# Designing a minibinder against an Acidobacteriota glycosyltransferase

The target is a glycosyltransferase family 1 protein from Acidobacteriota; the stretch used here may be one domain of it. Enzymes of this family transfer sugars from activated donors onto other molecules.

Target sequence: MLWNSYPPLEYEGVRYGTKWHSFQQYTSLPSVVRAQLELAAGSLRWAWSPPDVPENELRRLGWRLRDPRGVTRDSVIYRRYIVGSDAEFSLAKEGYVVSRSGWFSERSAAYLATGKPVVAQDTGFSTWLPSGLGLVAFGNLDEARAGIESVSALYDVHRRAARDIAAEYFDARRVLTSLLDRAMRSSNAGSGCS

Starting design: MAMQIILLIFMSEDLVEELYYFESPDAKRFVRDADGFIDRAKELLRTIKQKSEDEVRRELRELQEEYARLHRRFLRIFFPW

Here is the predicted structure of the unmutated complex.
């Protein structure tokens, strides 16, 4: 899921880019993997709206495009879309990545919970979530390619690992605790390491 | 304190993006309320140098508490299953 919904944020001369800015480094990904890559992309903010999503160029680069309105109308339809997918490829806002925020999306947690492997841009979450099988953190195009190829080659192993990660880290209570900890900026709240 | 405000803005934007096309009244109310929260957080960020450190700390704590409430509402809509 890729949204171009909000303008970049600038503070004290530092520009914090959107997911679209992060995506620019990965647009050629379909040309370097055998897996089919699907993209649901849109703009939610018509008053801020940047140039239209370059659909013809993205299709030329090998992306399969979906209308996000068709897959995100309610939790039931969204869950069916996730269950119908083989895996998730996920990017993060540039600000999460460069700040090493540790942010991990609620959507990616849903994919893991349904037994779907996740290949995700590392925001620092690899310090508190296992990475390698089921969840594969990447920091550049080659690592993203390698992660997608690993999921394709060892799919059953990655599926089992994804369910295991979800069971350990994202049950109902842990999901609430982990996501609230990020919100409260208490990432170091684990001072009880005894 | 500026980075903490920036991250609250980003996290709230991500929640809005997940629910924007949800058709339920609860999701529509959430999007409206979350957009209002984002605007207030951006205002604090814009005015951070015009306020004392104690004022910023107080307002940031209020934003963090409001975000926690928004996030619980999000989870009830997004993860009913």

The structures and the verdicts below all come from computer prediction; no assay has tested any of these designs.

The binder is an 81-residue bundle of three helices. In the starting model, helix 1 does much of the work. Its Ile6 and Phe10 lie against the target's Leu9 and Tyr16, while Glu13, Asp14 and Glu17 face the target's Lys93. The loop after helix 1 places Tyr21 by the target's Trp3 and Leu44, and Phe22 among the target's residues 72 to 78. Helix 2 touches the target more sparsely. The end of helix 3 brings Phe78 and Phe79 to the target's Glu106.

Each step below mutates the running best, which changes only when a step improves on it.

## Helix 1 and the end of helix 3

Step 1 mutates Glu18 to Tyr on helix 1 and Phe78 to Met on helix 3. The pair is a poorer predicted binder, so the starting design remains the running best. Glu18 had formed a salt bridge with the target's Arg107 and a hydrogen bond to its Tyr78. Tyr18 still lies against Arg107 and hydrogen-bonds to the backbone of Glu106, but it carries no charge to pair with the arginine, which may be the cost. Met78 keeps Tyr78 and loses Glu106 and Arg107. The two effects cannot be separated.

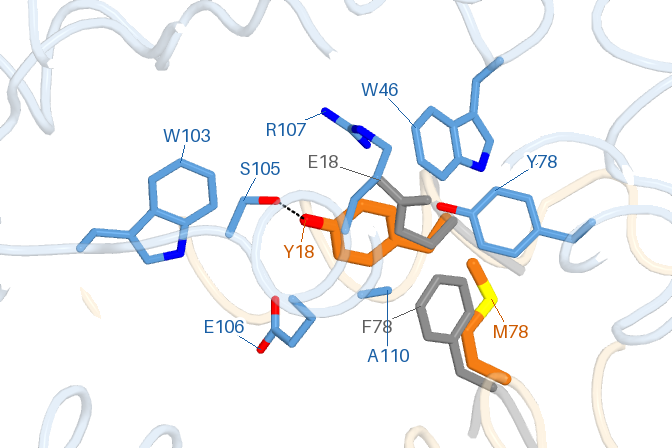
Glu18 to Tyr and Phe78 to Met, with the old side chains in gray, the new ones in orange and the target's residues, including Tyr78, Glu106 and Arg107, in blue. Here and below, any dashes link polar atoms that lie close in one sampled model; the text counts only contacts that most of the models share.

Step 2 combines Met11 to Leu, Tyr20 to Met, Ile38 to Val and Phe79 to Tyr. The modelled interface deteriorates, and the running best stands. Leu11 keeps its backbone hydrogen bond to the target's Tyr96, but the side-chain contacts Met11 made with Tyr96, Trp103 and Ala183 disappear. Met20 has only a weak hold near Leu44, and Val38 loses Tyr6. Tyr79 gains a hydrogen bond to the backbone of Glu106 and still touches Ala110. Smaller side chains at 11 and 38 probably reach less of the target, though four mutations share the result.

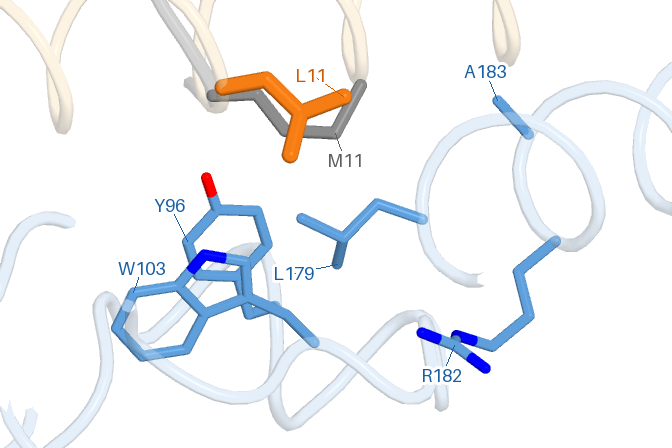
Met11 to Leu, beside the target's Tyr96, Trp103 and Ala183.

## The loop after helix 1

Step 3 changes Glu13 to Gln and Tyr21 to Gly. The predicted effect is negative, and the running best is kept. Gln13 still touches the target's Tyr6 but gives up the salt bridge with Lys93. Tyr21 had covered Trp3, Leu44, Pro68 and Arg69; Gly21 only grazes Thr72 and Arg73. Glycine has no side chain to fill that space, a likely part of the loss.

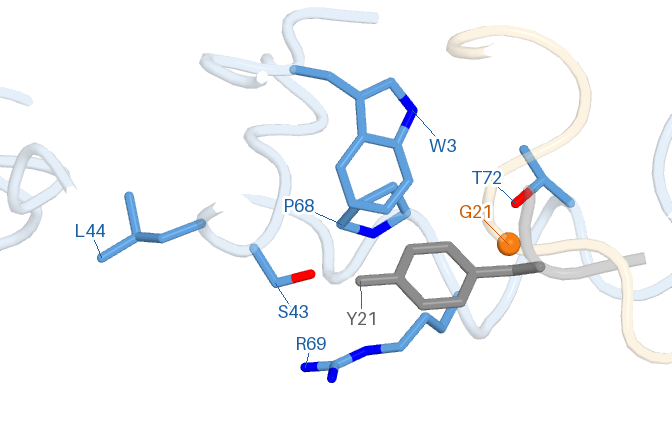
Tyr21 to Gly, near the target's Trp3, Leu44, Pro68 and Arg69.

Step 4 brings Met11 to Ala, Tyr21 to Gln, Asp35 to Pro and Phe79 to Ile. This is a much poorer predicted binder, and it is set aside. The model settles on no reliable placement, so the new contacts cannot be read. In the running best, Asp35 on helix 2 bonds to the target's Tyr6 and Arg45. Proline tends to disrupt helices, which may contribute, but nothing here isolates it.

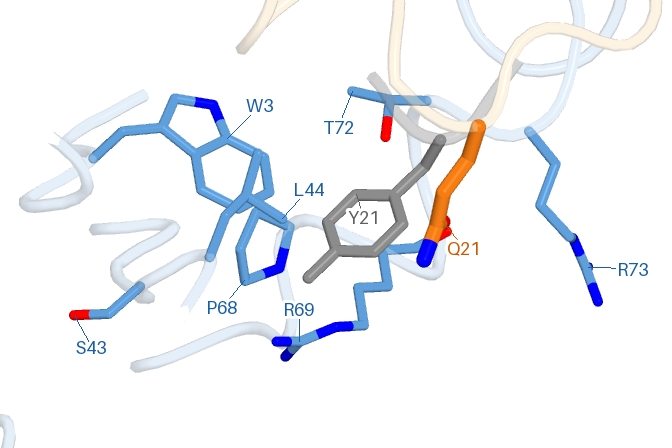
Tyr21 to Gln, near the target's Trp3, Leu44, Pro68 and Arg69.

Step 5 pairs Phe22 to Tyr with Phe78 to Gln. The modelled interface gets worse, and the running best is unchanged. Tyr22 still lies against the target's residues 72 to 75 but loses Tyr78 and the backbone hydrogen bond with Thr72. Gln78 keeps Tyr78 while losing Glu106 and Arg107. A polar, non-aromatic side chain may be a weak stand-in for phenylalanine at 78, although the loop changes too.

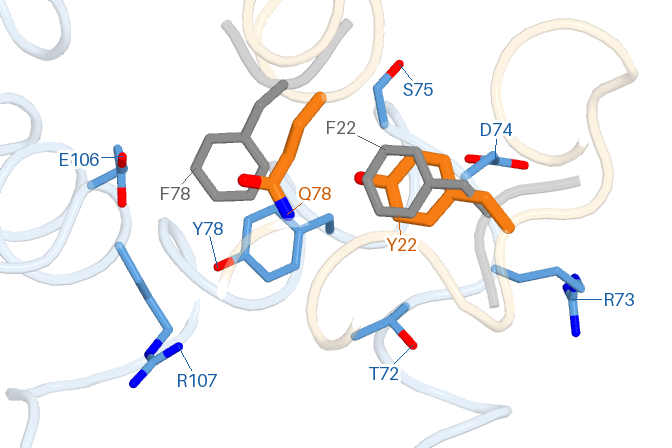
Phe22 to Tyr and Phe78 to Gln, around the target's Thr72, Arg73, Tyr78 and Arg107.

## The target-facing side of helix 1

Step 6 mutates Ile6 to Met and Met11 to Gln. The pair is a better predicted binder and becomes the running best. Met6 holds the same three target residues as Ile6 did: Leu9, Tyr11 and Tyr16. Gln11 keeps Tyr96, through both its side chain and its backbone, but lets go of Trp103 and Ala183. Nearby, Gln4, Leu7 and Leu8 pick up contacts with the target's residues 186 to 188, while Asp14 loses its salt bridge with Lys93. The new contacts may outweigh the lost ones, but which mutation matters more is unknown.

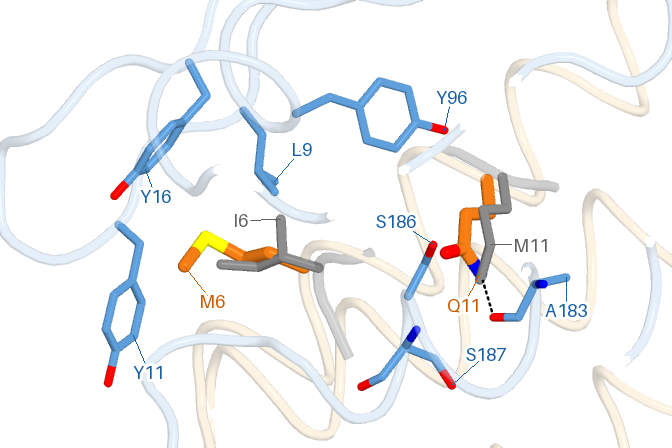
Met11 to Gln and Ile6 to Met, near the target's Leu9, Tyr11, Tyr16 and Tyr96.

Step 7 applies Gln4 to Lys, Met6 to Phe, Glu23 to Gln and Ile38 to Pro. The predicted effect is strongly negative, and the running best stays as it was. Phe6 keeps all three of Met6's contacts, and Gln23 keeps its hold on the target's Arg73. Lys4 mostly loses Ser187 and Asn188, and Pro38 only brushes Tyr6. A proline within helix 2 is again a plausible problem, but the bundle leaves that open.

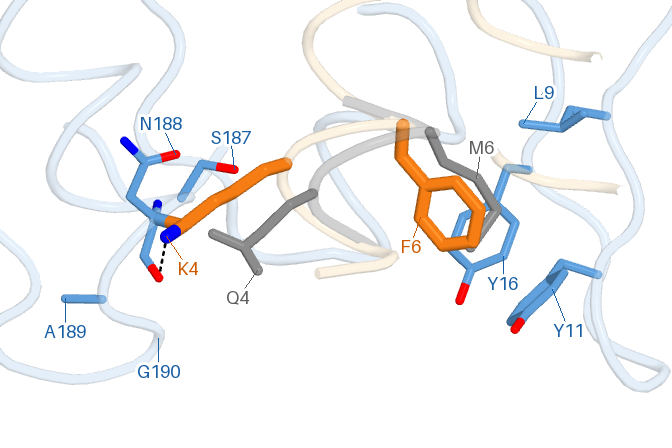
Gln4 to Lys and Met6 to Phe, near the target's Leu9, Tyr11, Tyr16 and Asn188.

Step 8 joins Phe10 to Leu, Asp35 to Glu, Arg73 to Gln and Pro80 to Ala. The modelled interface improves, and this version becomes the running best. Leu10 gives up the target's Tyr16 but keeps Leu9, Lys93, Gly95 and Tyr96, and its backbone now hydrogen-bonds to Lys93 as well as Tyr96. Glu35 trades its bonds with Tyr6 and Arg45 for contact with Trp46. Residue 73 has no steady target contact before or after. Ala80 forms a backbone hydrogen bond to Ser75, and Trp81 reaches Thr114. Alanine constrains the chain less than proline, which may help there, but the credit is shared.

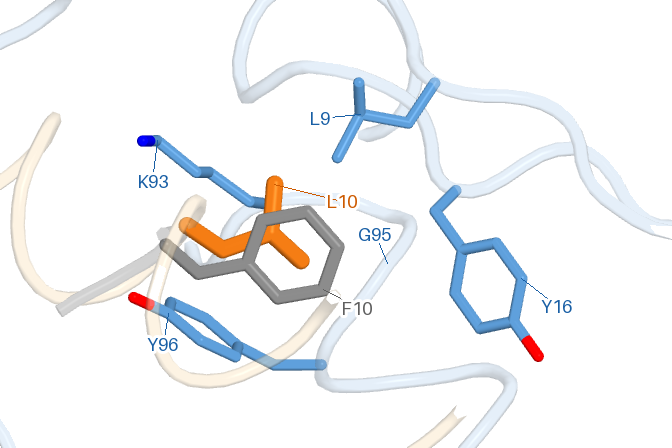
Phe10 to Leu, against the target's Leu9, Tyr16, Lys93, Gly95 and Tyr96.

## The loop and helix 3

Step 9 introduces Phe22 to Ile, Arg29 to Glu, Glu65 to Arg and Arg72 to Tyr. It is a far poorer predicted binder, and the running best holds. Ile22 touches only the target's Asp74, losing Thr72, Arg73, Ser75 and Tyr78 along with the backbone hydrogen bond. Tyr72 loses Leu179. Positions 29 and 65 have no steady contact in either version. Isoleucine lacks the flat aromatic ring of phenylalanine, which may explain part of the drop.

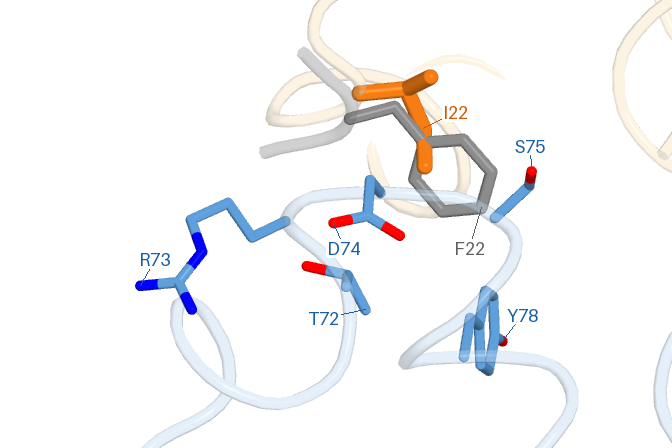
Phe22 to Ile, among the target's Thr72, Arg73, Asp74, Ser75 and Tyr78.

Step 10 tries Tyr21 to Ala, Phe22 to Leu, Arg72 to Lys and Phe78 to Tyr. The modelled interface deteriorates sharply, and the mutations are dropped. Ala21 swaps the target's Trp3, Leu44 and Arg69 for Thr72 alone. Leu22 keeps just Asp74 and Ser75, and Lys72 loses Leu179. Tyr78 does gain a hydrogen bond to the target's Tyr78. Losing two aromatic side chains from the loop probably hurts, but the whole binder also shifts, which blurs the comparison.

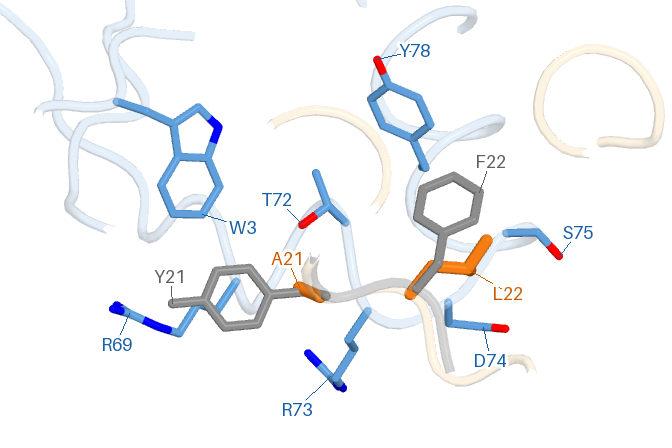
Phe22 to Leu and Tyr21 to Ala, near the target's Trp3, Thr72, Asp74 and Tyr78.

## Along helix 1 and its neighbors

Step 11 puts together Leu10 to Gln, Glu18 to Gln, Ala68 to Glu and Arg76 to Val. The predicted effect is heavily negative, so the running best remains. Gln10 gains hydrogen bonds to the backbone of the target's Tyr16 and Gly17 but leaves Leu9 and Gly95. Gln18 barely reaches Glu106 and Arg107. Glu68 finds Met184, while position 76 matters little to the contacts. Neutral glutamine cannot form Glu18's salt bridge with Arg107, one likely factor among several.

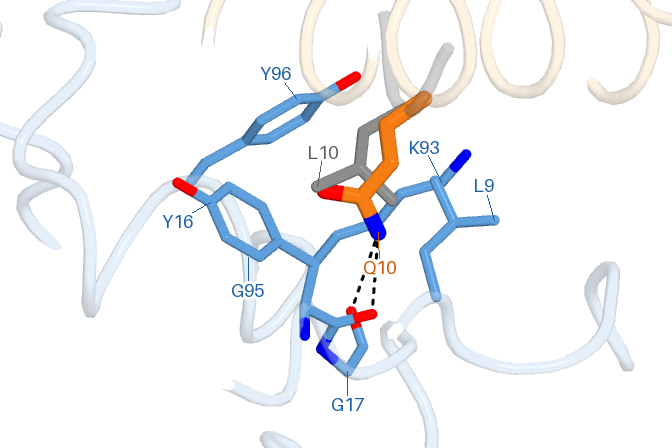
Leu10 to Gln, near the target's Leu9, Tyr16, Gly17, Lys93 and Tyr96.

Step 12 makes Glu18 to Arg and Arg29 to Lys. The result is a much poorer predicted binder, and it is not carried forward. Arg18 sits close to the target's Lys19 and Arg107, where Glu18 had bonded to Tyr78 and Arg107. Repulsion between like charges is the natural inference, especially as residue 29 has no steady target contact before or after.

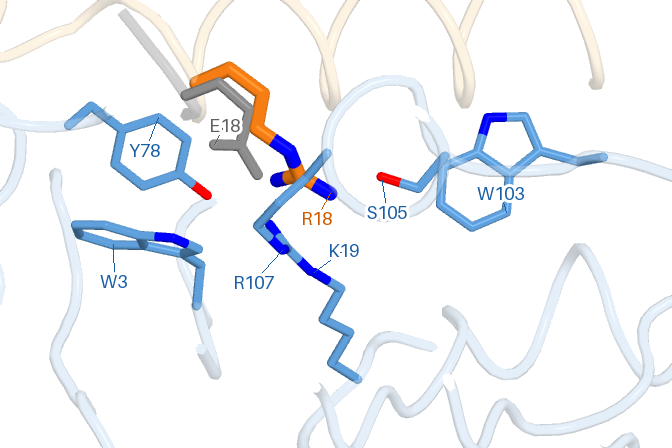
Glu18 to Arg, near the target's Lys19, Tyr78 and Arg107.

Step 13 mutates Ala2 to Tyr and Met3 to Leu, at the start of helix 1. The prediction is about level with the running best, which is retained. Tyr2 keeps the target's Tyr11 and adds a hydrogen bond to the backbone of Glu10. Leu3 has a looser hold on Tyr16 and Ser99 than Met3 had, and Met6 loses Tyr11. Gains and losses may simply cancel.

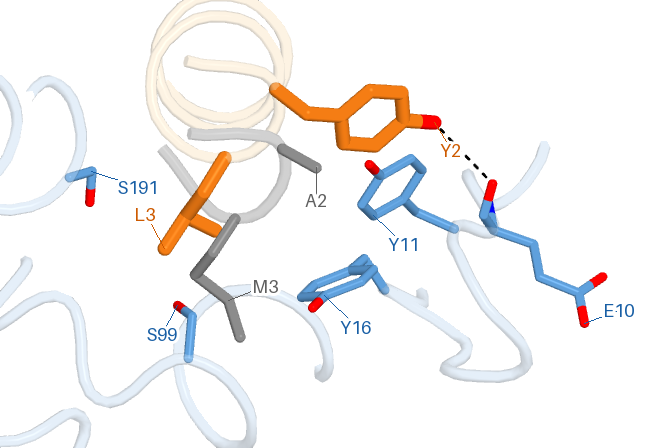
Met3 to Leu and Ala2 to Tyr, near the target's Glu10, Tyr11, Tyr16 and Ser99.

Step 14 sets Leu10 to Val, Glu13 to Asp, Arg29 to Ile and Ala68 to Trp. The modelled interface is far worse, and the running best survives. Val10 loses the target's Leu9 and Gly95 and its backbone hydrogen bond to Lys93. Asp13 keeps the salt bridge with Lys93 and adds a hydrogen bond to Ser5. Ile29 makes no steady contact, and Trp68 only skims Arg182 and Ala183. Valine is smaller than leucine and may fill the site less well, but the binder's position shifts too.

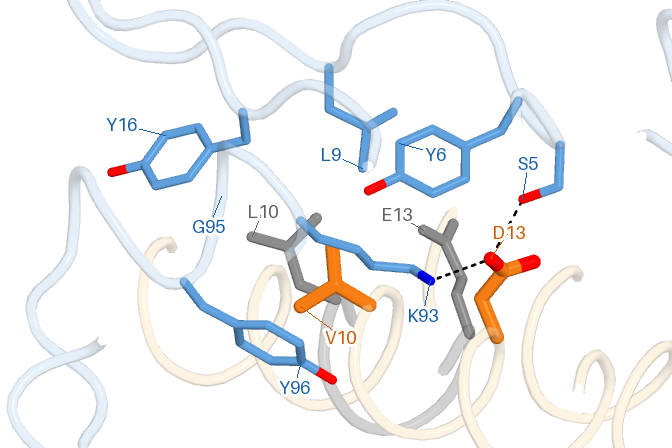
Leu10 to Val and Glu13 to Asp, near the target's Ser5, Tyr6, Leu9, Lys93 and Tyr96.

Step 15 takes Leu15 to Gln, Ile48 to Asp, Arg72 to Met and Ile77 to Asn. It is a poorer predicted binder, and the running best is unaltered. Asp48 replaces Ile48's greasy contact with the target's Tyr11 by a hydrogen bond. Met72 loses Leu179. Positions 15 and 77 barely touch the target either way. Putting a charge where a greasy side chain met an aromatic ring may be unfavorable, but the mutations are not separated.

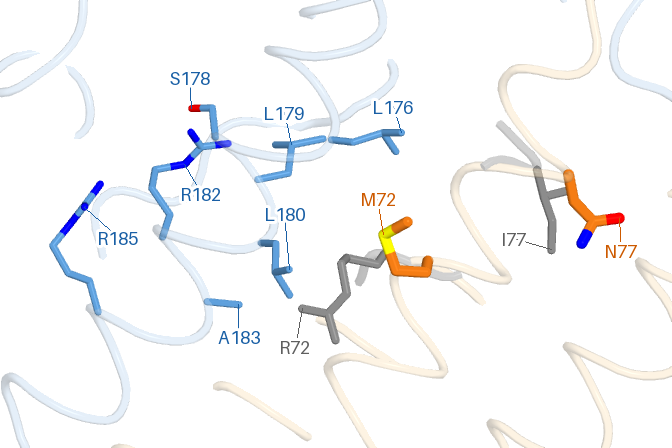
Arg72 to Met and Ile77 to Asn, near the target's Leu179, Arg182 and Ala183.

The overall best is therefore the design from step 8, predicted to be a far better binder than the starting one. It carries Ile6 to Met, Phe10 to Leu, Met11 to Gln, Asp35 to Glu, Arg73 to Gln and Pro80 to Ala.

Final design: MAMQIMLLILQSEDLVEELYYFESPDAKRFVRDAEGFIDRAKELLRTIKQKSEDEVRRELRELQEEYARLHRQFLRIFFAW

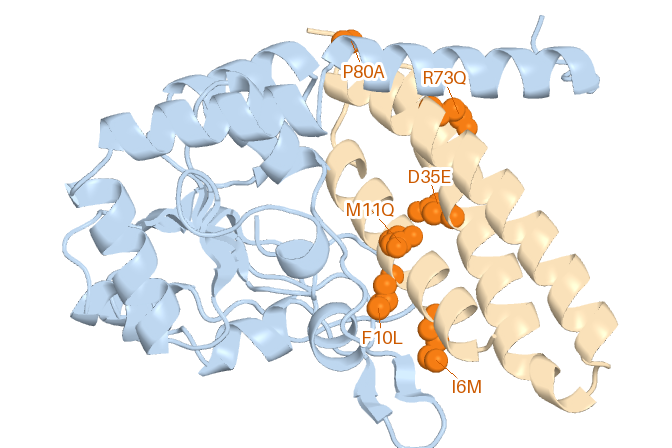
The whole final complex, with the target in pale blue, the binder in pale orange and the side chains that differ from the start as orange spheres.

## What this target wants from a binder

The predictions favor a helix 1 that is greasy where it meets the target's Leu9, Tyr11, Tyr16 and Tyr96, and acidic where it meets Lys93 and Arg107. At position 10, leucine belongs to the best design, while glutamine and valine appear only in much poorer combinations. Methionine at 6 and glutamine at 11 arrive together, so their merits remain joined.

Glutamate at 18 has the clearest support: tyrosine, glutamine and arginine all come with losses, and arginine's only companion mutation lies away from the interface. An acid at 13 suits Lys93, though the evidence comes from combinations.

In the loop, the predictions favor keeping Tyr21 and Phe22. Every replacement tried at either position accompanies a decline, and at 22 even tyrosine does. Phe78 on helix 3 follows the same pattern, as does Arg72, whose replacements all lose Leu179 despite the arginine's closeness to the target's Arg182. None of these positions was tested alone.

What to avoid, on this evidence, is positive charge at 18, small or polar side chains in place of the loop's aromatics, and, more tentatively, proline within helix 2 and a charge at position 48. Extra hydrogen bonds are no guarantee: several poorer designs gain one while losing contacts elsewhere.